A lysine stood out on one helix of the target, its positive charge set among mostly nonpolar neighbours. That target was the PfpI endopeptidase domain of DJ-1 protein homolog F from Arabidopsis thaliana. All structures and binding outcomes here were predicted by computer, and none came from an experiment.

Target sequence: TSLLFLIGDCVEDYSINVPFKAFQALGCKVDAVTPTKKRGEKCATIVHDLEDGRQLPTEKFGHNFYVTVAWDDVSVDDYDCIVVPGGRSPELLVMNPKAVELVRKFVEKGKFVAAIGMGNWLLAATGALKKKRCASSYGTKVAVKVAGGEIVESERCVTDDKLVTAASTSDLPAFLYALSTALG

Starting minibinder, 94 residues: SKKQLKAVVDFFELLEQSDEYDEADKLFKKKKYDKGMKIAYKFKDKMGLKSKNLDNFLNLLAEDLRKQEEDGYKVDVMGMFREFKEAFKYLLNN

Modelled complex:
């Protein structure tokens, strides 16, 4: 089983590190890619900090995450799943046509597509959520609805066929479980 | 398999209740990740925890943390340990 994580600068630290290393520990082939960086180059990570009384989180720098494969070396056929972690990297990726098209190719090829937190915003922009049941965070609800997704308010992590979505980093255990079960 | 993860969960649960937890945490907070990981490895040996899966996982973490130390990044290492433990426990229980 092989997974490709689509990331950029300011990817959410836990939503990239936890599933990436967990799937490595499970014996999966796991790669991380971003459109403009080569193997061994790094993306800064962030950690969300939501103080009581605030409507949105602030961000702290976490650490970094190293890209494991060059963009030009990626083939959709080499992977079973593409995963879009949260944080602010989806803001960057959604403006890059190559990143959007890569996600669309995974959908077109019938591969699994997964996202957590703000990663769901990128999926919304790609059209992958149209007519799909989804989890969504507070910050992505409008984008998911506009994209034609059906938010399942009672569930923090939703699997709909080959789509796995989770609301936030607090849902990483359920996300990892759902994705490992789906990829089985 | 899920069984591969049990040794990791057991290790972190034992570490959290140990004196070595506080010792390693002090080093991690000073960005001395290599030294802090050495405490974790010594604890593993002290408790007689022999598992290839646990060794492999600790090696993955140590390699990553070594790179972070070289680059001078601040990492909440114990927070990461907790998140891995909780995620793996969820897999084991489901």
């Amino acid at each position: 089983t092989s997974l490709l994580f689509l990331i950029g600068d300011c990817v959410e630290d836990y939503s990239i590190n936890v599933p990436f290393k967990a799937f490595q520990a499970l014996g999966c082939k796991v790669d991380a890619v971003t459109p403009t960086k080569k193997r061994g180059e790094k993306c800064a990570t962030i950690v969300h900090d939501l103080e009581d009384g605030r409507q949105l989180p602030t961000e702290k720098f976490g650490h970094n995450f190293y890209v494991t494969v060059a963009w030009d070396d990626v083939s959709v056929d080499d992977y079973d799943c593409i995963v879009v972690p949260g944080g602010r990297s989806p803001e960057l990726l959604v403006m890059n046509p190559k990143a959007v098209e890569l996600v669309r190719k995974f959908v077109e090829k019938g591969k699994f597509v997964a996202a957590i937190g703000m990663g769901n915003w990128l999926l919304a922009a790609t059209g992958a959520l149209k007519k799909k049941r989804c989890a969504s965070s507070y910050g992505t609800k409008v984008a998911v609805k506009v994209a034609g997704g059906e938010i399942v308010e009672s569930e923090r992590c939703v699997t709909d066929d080959k789509l796995v979505t989770a609301a936030s980093t607090s849902d990483l255990p359920a996300f990892l479980y759902a994705l490992s079960t789906a990829l089985g | 398999s899920k069984k591969q993860l049990k040794a990791v969960v057991d290790f972190f649960e034992l570490l959290e209740q140990s004196d070595e937890y506080d010792e390693a945490d002090k080093l991690f907070k000073k960005k001395k990740y290599d030294k802090g990981m050495k405490i974790a490895y010594k604890f593993k040996d002290k408790m007689g925890l022999k598992s290839k899966n646990l060794d492999n996982f600790l090696n993955l973490l140590a390699e990553d943390l070594r790179k972070q130390e070289e680059d001078g990044y601040k990492v909440d290492v114990m927070g990461m340990f907790r998140e891995f433990k909780e995620a793996f426990k969820y897999l084991l229980n489901n």

The lysine, Lys21, met Leu61 and Asp64 from binder helix 4 and Phe84 from helix 5. The loop joining these helices lay against the target's strands near His63, while the end of helix 5 reached target Pro173 and Tyr177. Each round applied two edits to the parent, the best binder so far, and only an improvement was carried forward.

In round 1, Leu5Gln and Val75Leu were predicted to be very harmful. Leu5, in helix 1, had touched target Leu26, and Val75, in the loop, had rested on target His63. No reliable complex emerged, so the cost of a polar glutamine could not be separated from that of a larger leucine.

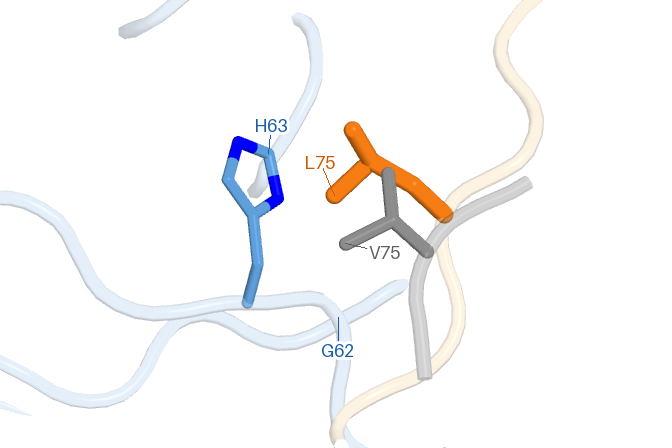
Val75Leu near target Gly62 and His63, with the old side chain gray, the new one orange and target residues blue. In every panel, a dashed line is a polar contact in that particular model; some don't hold up in repeat predictions, and the text doesn't count them.

Round 2 combined Glu83Val and Ala87Val in helix 5 and underperformed in silico. Val83 kept the contact with target Tyr14 and added Val18. Val87 settled against target Leu172, Pro173 and Leu176, a patch alanine had only grazed. This extra packing left the decline unexplained, although binder Leu5 did lose contact with target Leu26.

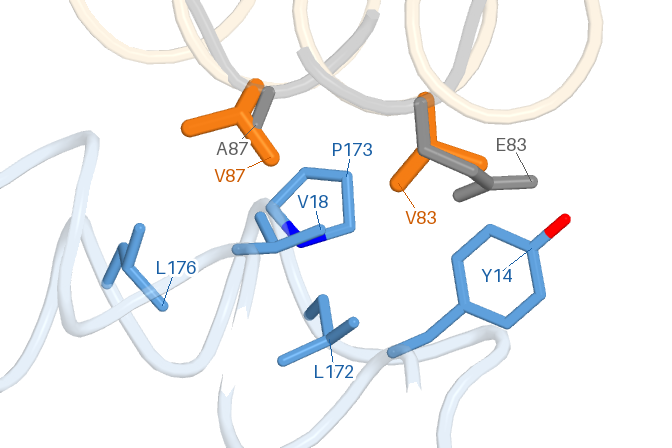
Ala87Val and Glu83Val beside target Tyr14, Val18, Leu172, Pro173 and Leu176.

With Asp71Phe and Ala87Phe, the round 3 variant was far less likely to bind, by the model. Loop residue Asp71 had formed a salt bridge with target Lys42 and a hydrogen bond with Tyr66, neither possible for a phenyl ring. A ring at 87 may also have been too bulky, but there was no dependable structure to inspect.

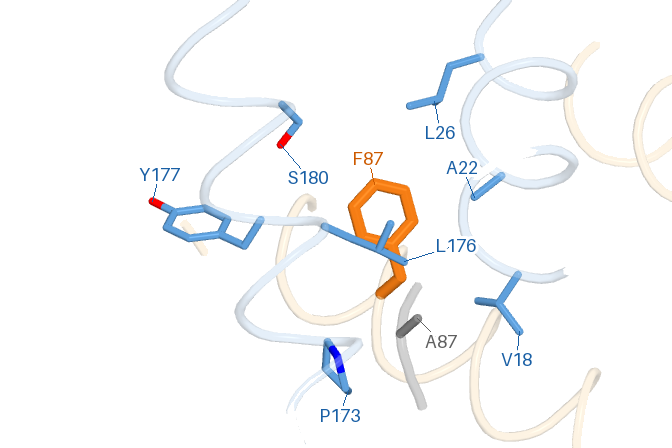
Ala87Phe among target residues including Val18, Pro173 and Leu176.

Asp64Ser and Val75Phe, in round 4, were predicted to diminish binding sharply. Serine removed the charge that had paired with target Lys21, while phenylalanine enlarged the side chain beside target His63. The binder could not be placed with confidence, leaving the missing salt bridge a plausible but unproven cause.

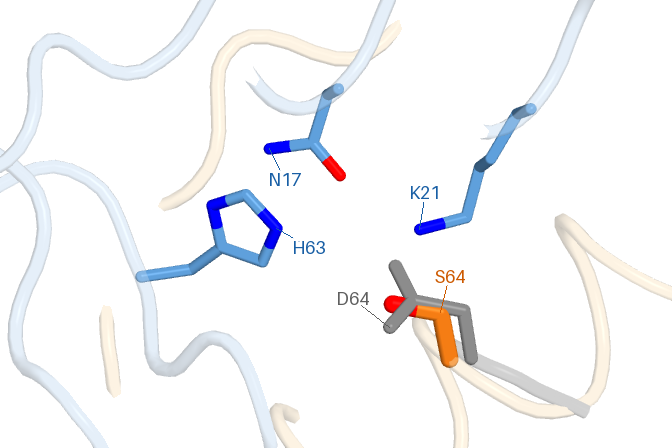
Asp64Ser near target Asn17, Lys21 and His63.

Round 5 brought Lys74Glu and Phe84Tyr, a pair predicted to be harmful. Loop position 74 stayed at the fringe of the interface, and Tyr84 touched target Asn17, Val18 and Lys21 just as phenylalanine had. The cost may have arisen nearby, where binder Asp64 lost its salt bridge to target Lys21 and binder Gln68 lost a hydrogen bond to target Asn64.

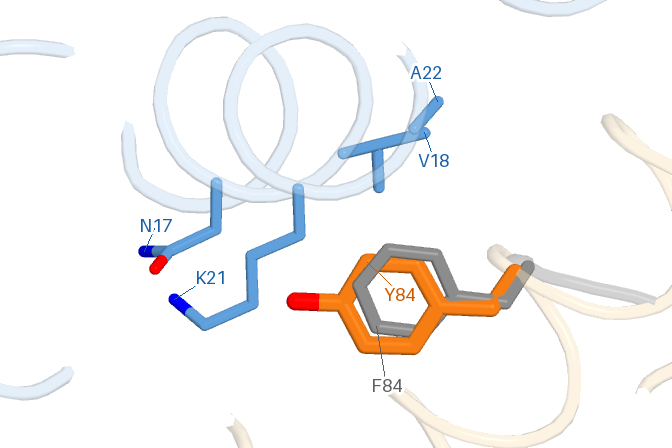
Phe84Tyr against target Asn17, Val18, Lys21 and Ala22.

Leu91Ser and Asn94Met were predicted to be harmless in round 6, but offered no gain. Leu91 had lain against target Leu176 and Tyr177, whereas serine only brushed Tyr177. Met94 still touched that tyrosine, without the earlier backbone hydrogen bond. The binder's C-terminal end therefore seemed tolerant.

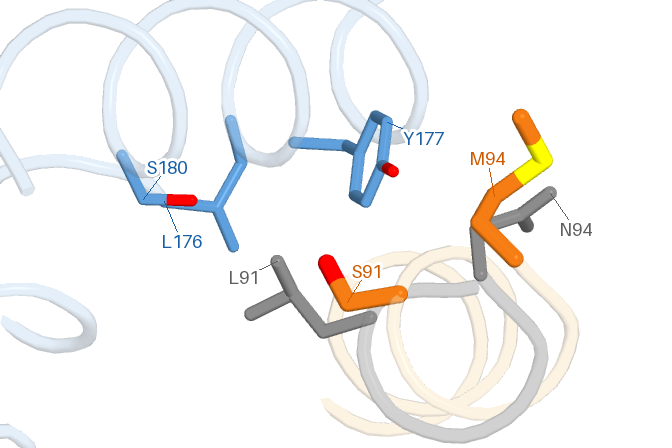
Leu91Ser and Asn94Met beside target Leu176, Tyr177 and Ser180.

In round 7, Phe84Asp with Asn94Tyr underperformed badly in silico. Asn94 had contacted target Tyr177, and Phe84 had covered target Asn17, Val18 and Lys21. No trustworthy arrangement was found for the variant, perhaps because a short, charged aspartate is costly to bury where an aromatic ring once sat.

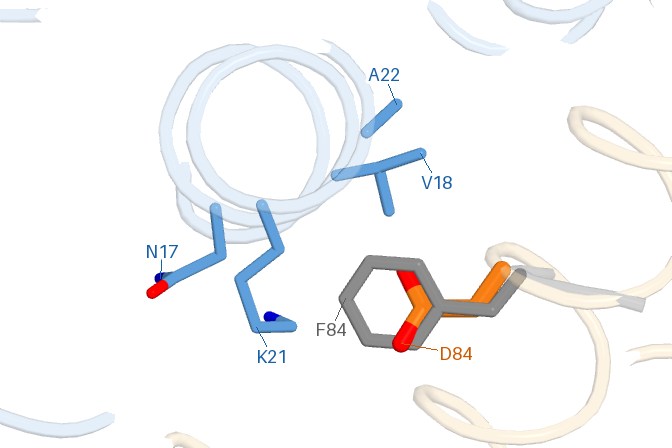
Phe84Asp near target Asn17, Val18, Lys21 and Ala22.

Round 8 paired Ala87Val with Tyr90Asn and was predicted to boost binding slightly, so both edits entered the parent. Valine reached further than alanine into the nonpolar patch of target Val18, Leu172, Pro173 and Leu176. A turn along helix 5, Asn90 gave up tyrosine's contacts with target Ala174 and Tyr177 but hydrogen-bonded to the Pro173 backbone. Since round 2 also contained Val87, the earlier decline may have come from Glu83Val.

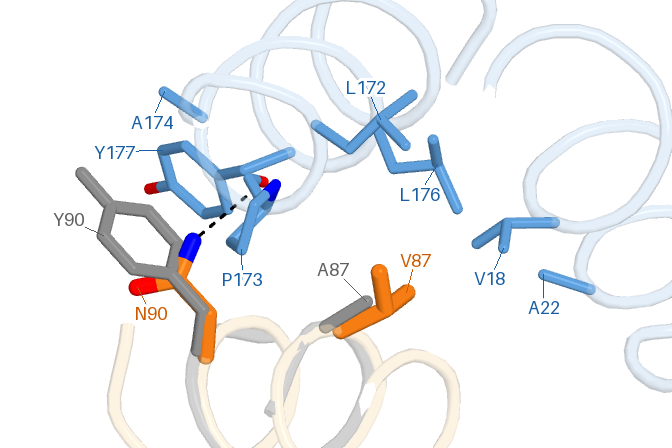
Ala87Val and Tyr90Asn facing target residues including Val18, Pro173, Leu176 and Tyr177.

Glu83Ile and Val87Leu made the round 9 design much less likely to bind, by the model. Glu83 had leaned on target Tyr14, and Val87 had occupied the patch around target Leu176. Leucine may have overfilled that space, or position 83 may have needed its glutamate; without a credible complex, the question stayed open.

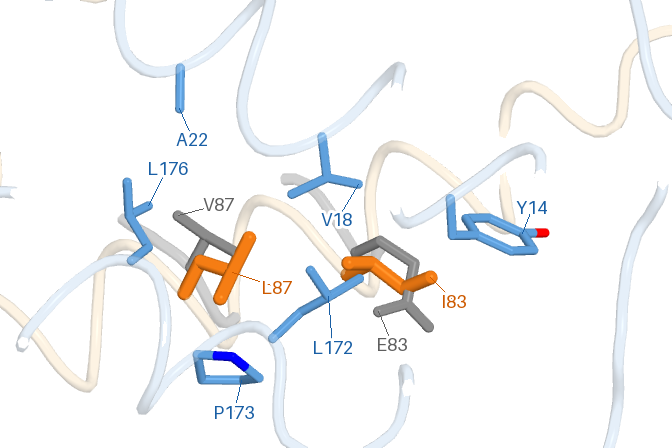
Val87Leu and Glu83Ile near target residues including Tyr14, Val18 and Leu176.

Round 10, Val75Phe with Asn90Val, roughly matched the parent in silico and was not kept. Phe75 preserved the contact with target His63, and Val90 traded the hydrogen bond to target Pro173 for packing against Tyr177. This tolerance of Phe75 pointed to Asp64Ser as the likelier problem in round 4.

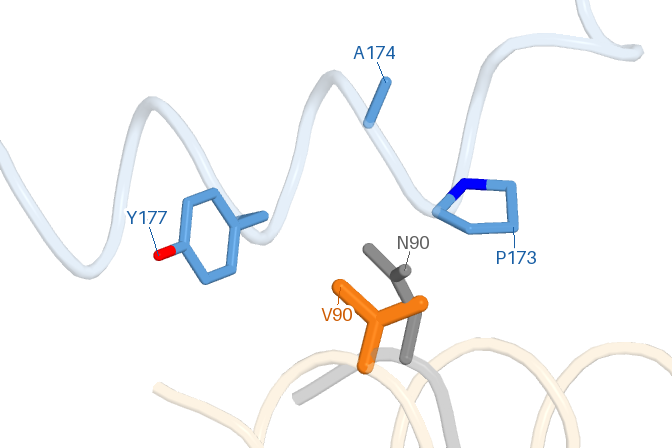
Asn90Val beside target Pro173, Ala174 and Tyr177.

Leu60Gln and Phe84Ala were predicted to diminish binding in round 11. On helix 4, Gln60 retained leucine's contact with target Gln24 but not with Ala25. Ala84 made no lasting contact where the ring had covered target Val18 and Lys21. Both edits removed nonpolar packing, so either could have contributed.

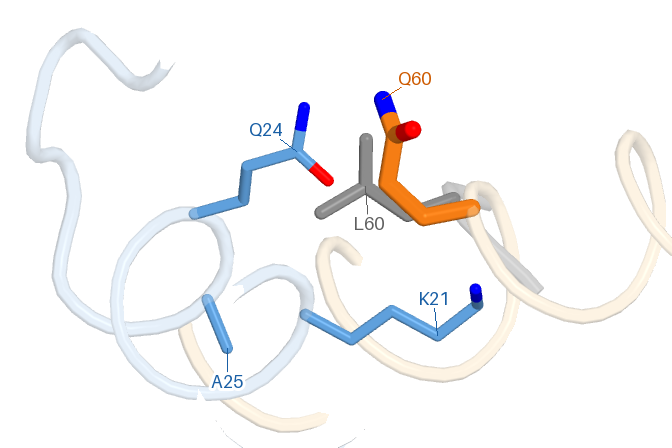
Leu60Gln near target Lys21, Gln24 and Ala25.

In round 12, Asn53Ile and Asp71Glu outperformed the parent by a wide margin in silico and were carried forward. On helix 4, Asn53 had hydrogen-bonded to the backbone of target Ala25, whereas isoleucine nestled against Ala25 and Leu26. Asp71 had, in this parent, only a hydrogen bond to target Tyr66, and the longer glutamate formed a salt bridge with target Lys42. Better nonpolar coverage and charge pairing could both have helped.

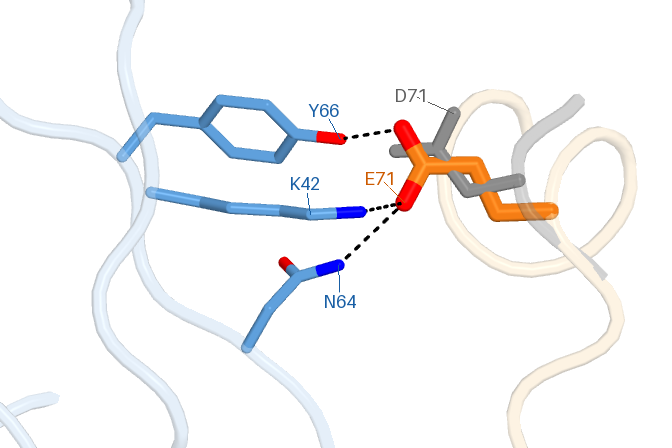
Asp71Glu beside target Lys42, Asn64 and Tyr66.

Round 13 introduced Gln68Asp and Leu91Ile, predicted together to be strongly harmful. Gln68, on helix 4, had touched target His63 and hydrogen-bonded to Asn64; aspartate bonded to His63 and the Asn64 backbone. Ile91 largely withdrew from target Tyr177, and binder Tyr73 lost a hydrogen bond to target Lys42. Round 6 had tolerated lost packing at 91, casting suspicion on Asp68, though the contacts did not explain so large a drop.

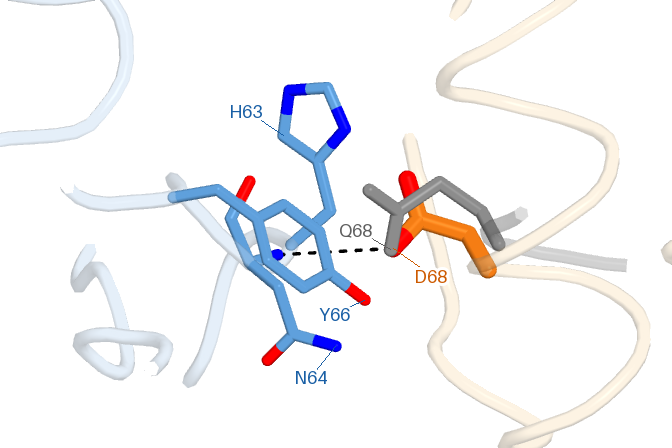
Gln68Asp next to target His63, Asn64 and Tyr66.

Leu61Glu and Glu86Lys, in round 14, were predicted to be helpful and joined the parent. Leucine had simply rested against target Lys21, but glutamate formed a salt bridge, giving the lysine an acidic partner alongside binder Asp64. Position 86 in helix 5 only skimmed target Pro173 before and after. The new bridge was a plausible reason for the gain, although neither edit was tried alone.

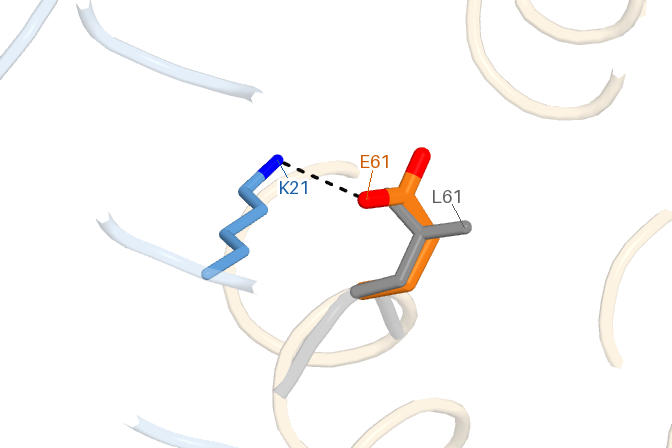
Leu61Glu beside target Lys21.

Round 15 applied Tyr73Val and Asn90Tyr, which left predicted binding about level, and the parent stood. Loop position 73 shifted from target Phe61 to His63. Tyr90 regained target Ala174 and Tyr177 at the expense of the hydrogen bond to Pro173, possibly an even exchange.

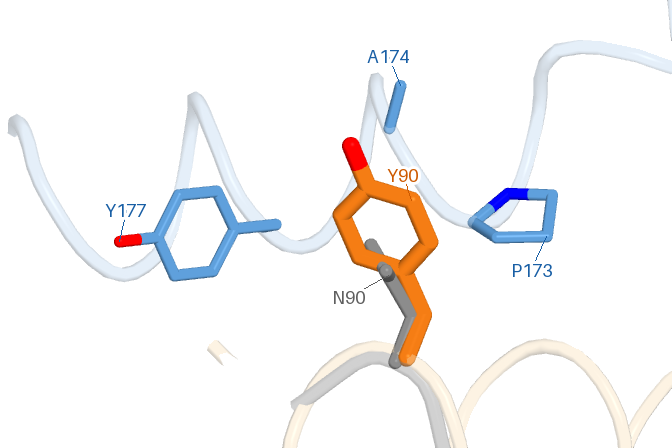
Asn90Tyr against target Pro173, Ala174 and Tyr177.

In round 16, Phe57Leu with Asn90Tyr was predicted to be neutral and was not retained. On helix 4, Leu57 met target Lys21 and Ala25, where phenylalanine had scarcely reached Ala25, and Tyr90 repeated its previous exchange. Binder Phe84 and Val87 lost contact with target Ala22 and Val18, respectively, which may have offset the added packing.

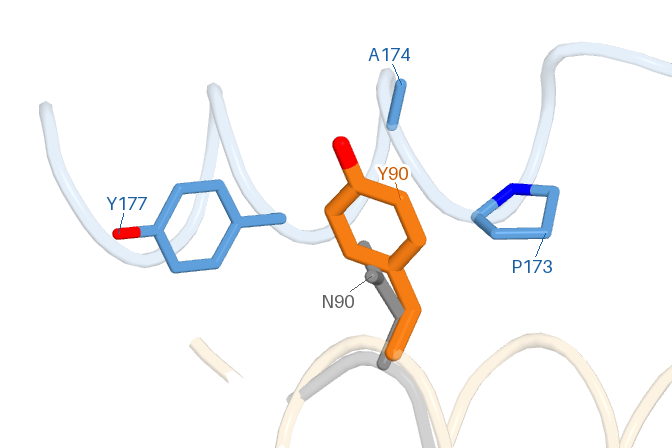
Asn90Tyr with target Pro173, Ala174 and Tyr177 alongside.

Gln68Leu and Gly72Ala underperformed severely in silico in round 17. Leu68 still touched target His63 but lost glutamine's packing and hydrogen bond with Asn64. In the loop, Ala72 lost glycine's faint contact with that same residue. Either the missing polar group or a less flexible loop could have been responsible.

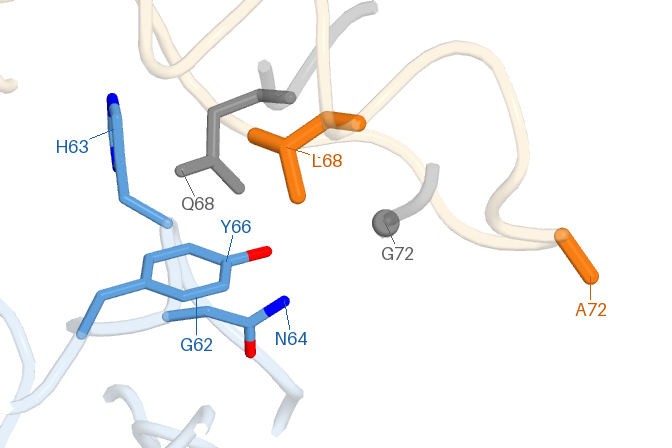
Gln68Leu and Gly72Ala near target Gly62, His63, Asn64 and Tyr66.

The best variant overall came from round 14 and carried Asn53Ile, Leu61Glu, Asp71Glu, Glu86Lys, Ala87Val and Tyr90Asn. By the model, it was far more likely to bind than the start, and its interface was predicted with confidence.

Final sequence: SKKQLKAVVDFFELLEQSDEYDEADKLFKKKKYDKGMKIAYKFKDKMGLKSKILDNFLNLEAEDLRKQEEEGYKVDVMGMFREFKKVFKNLLNN

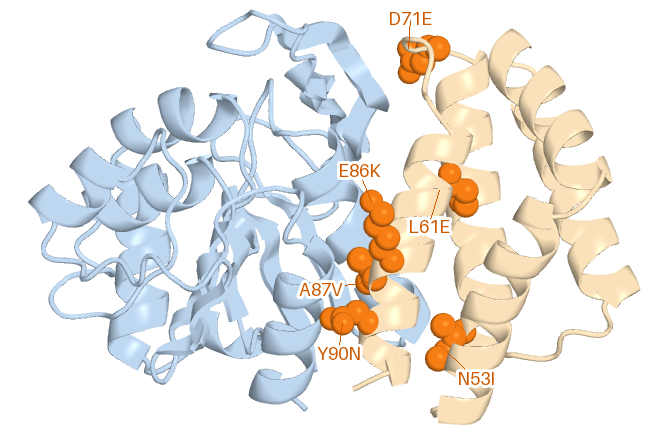
The final complex, with the target pale blue, the binder pale orange and side chains differing from the start as orange spheres.

The predictions favored a binder that answered the target's lysines with acids: Glu61 and Asp64 for target Lys21, and Glu71 for target Lys42. Along the target's helices they favored fitted nonpolar side chains, with binder Ile53 and Leu60 around target Ala25, Phe84 over target Val18 and Lys21, and Val87 in the patch beside target Leu176. They also preferred keeping binder Gln68 against target His63 and Asn64, and Glu83 beside target Tyr14. Binder position 90 accepted varied side chains, and 57, 73, 75, 91 and 94 each tolerated a substitution.

Because edits came in pairs, these preferences remained inferences. On that footing, the predictions argued against removing the binder's charge at 64, replacing its Gln68 or Phe84, putting a branched nonpolar residue at 83, or going larger than valine at 87.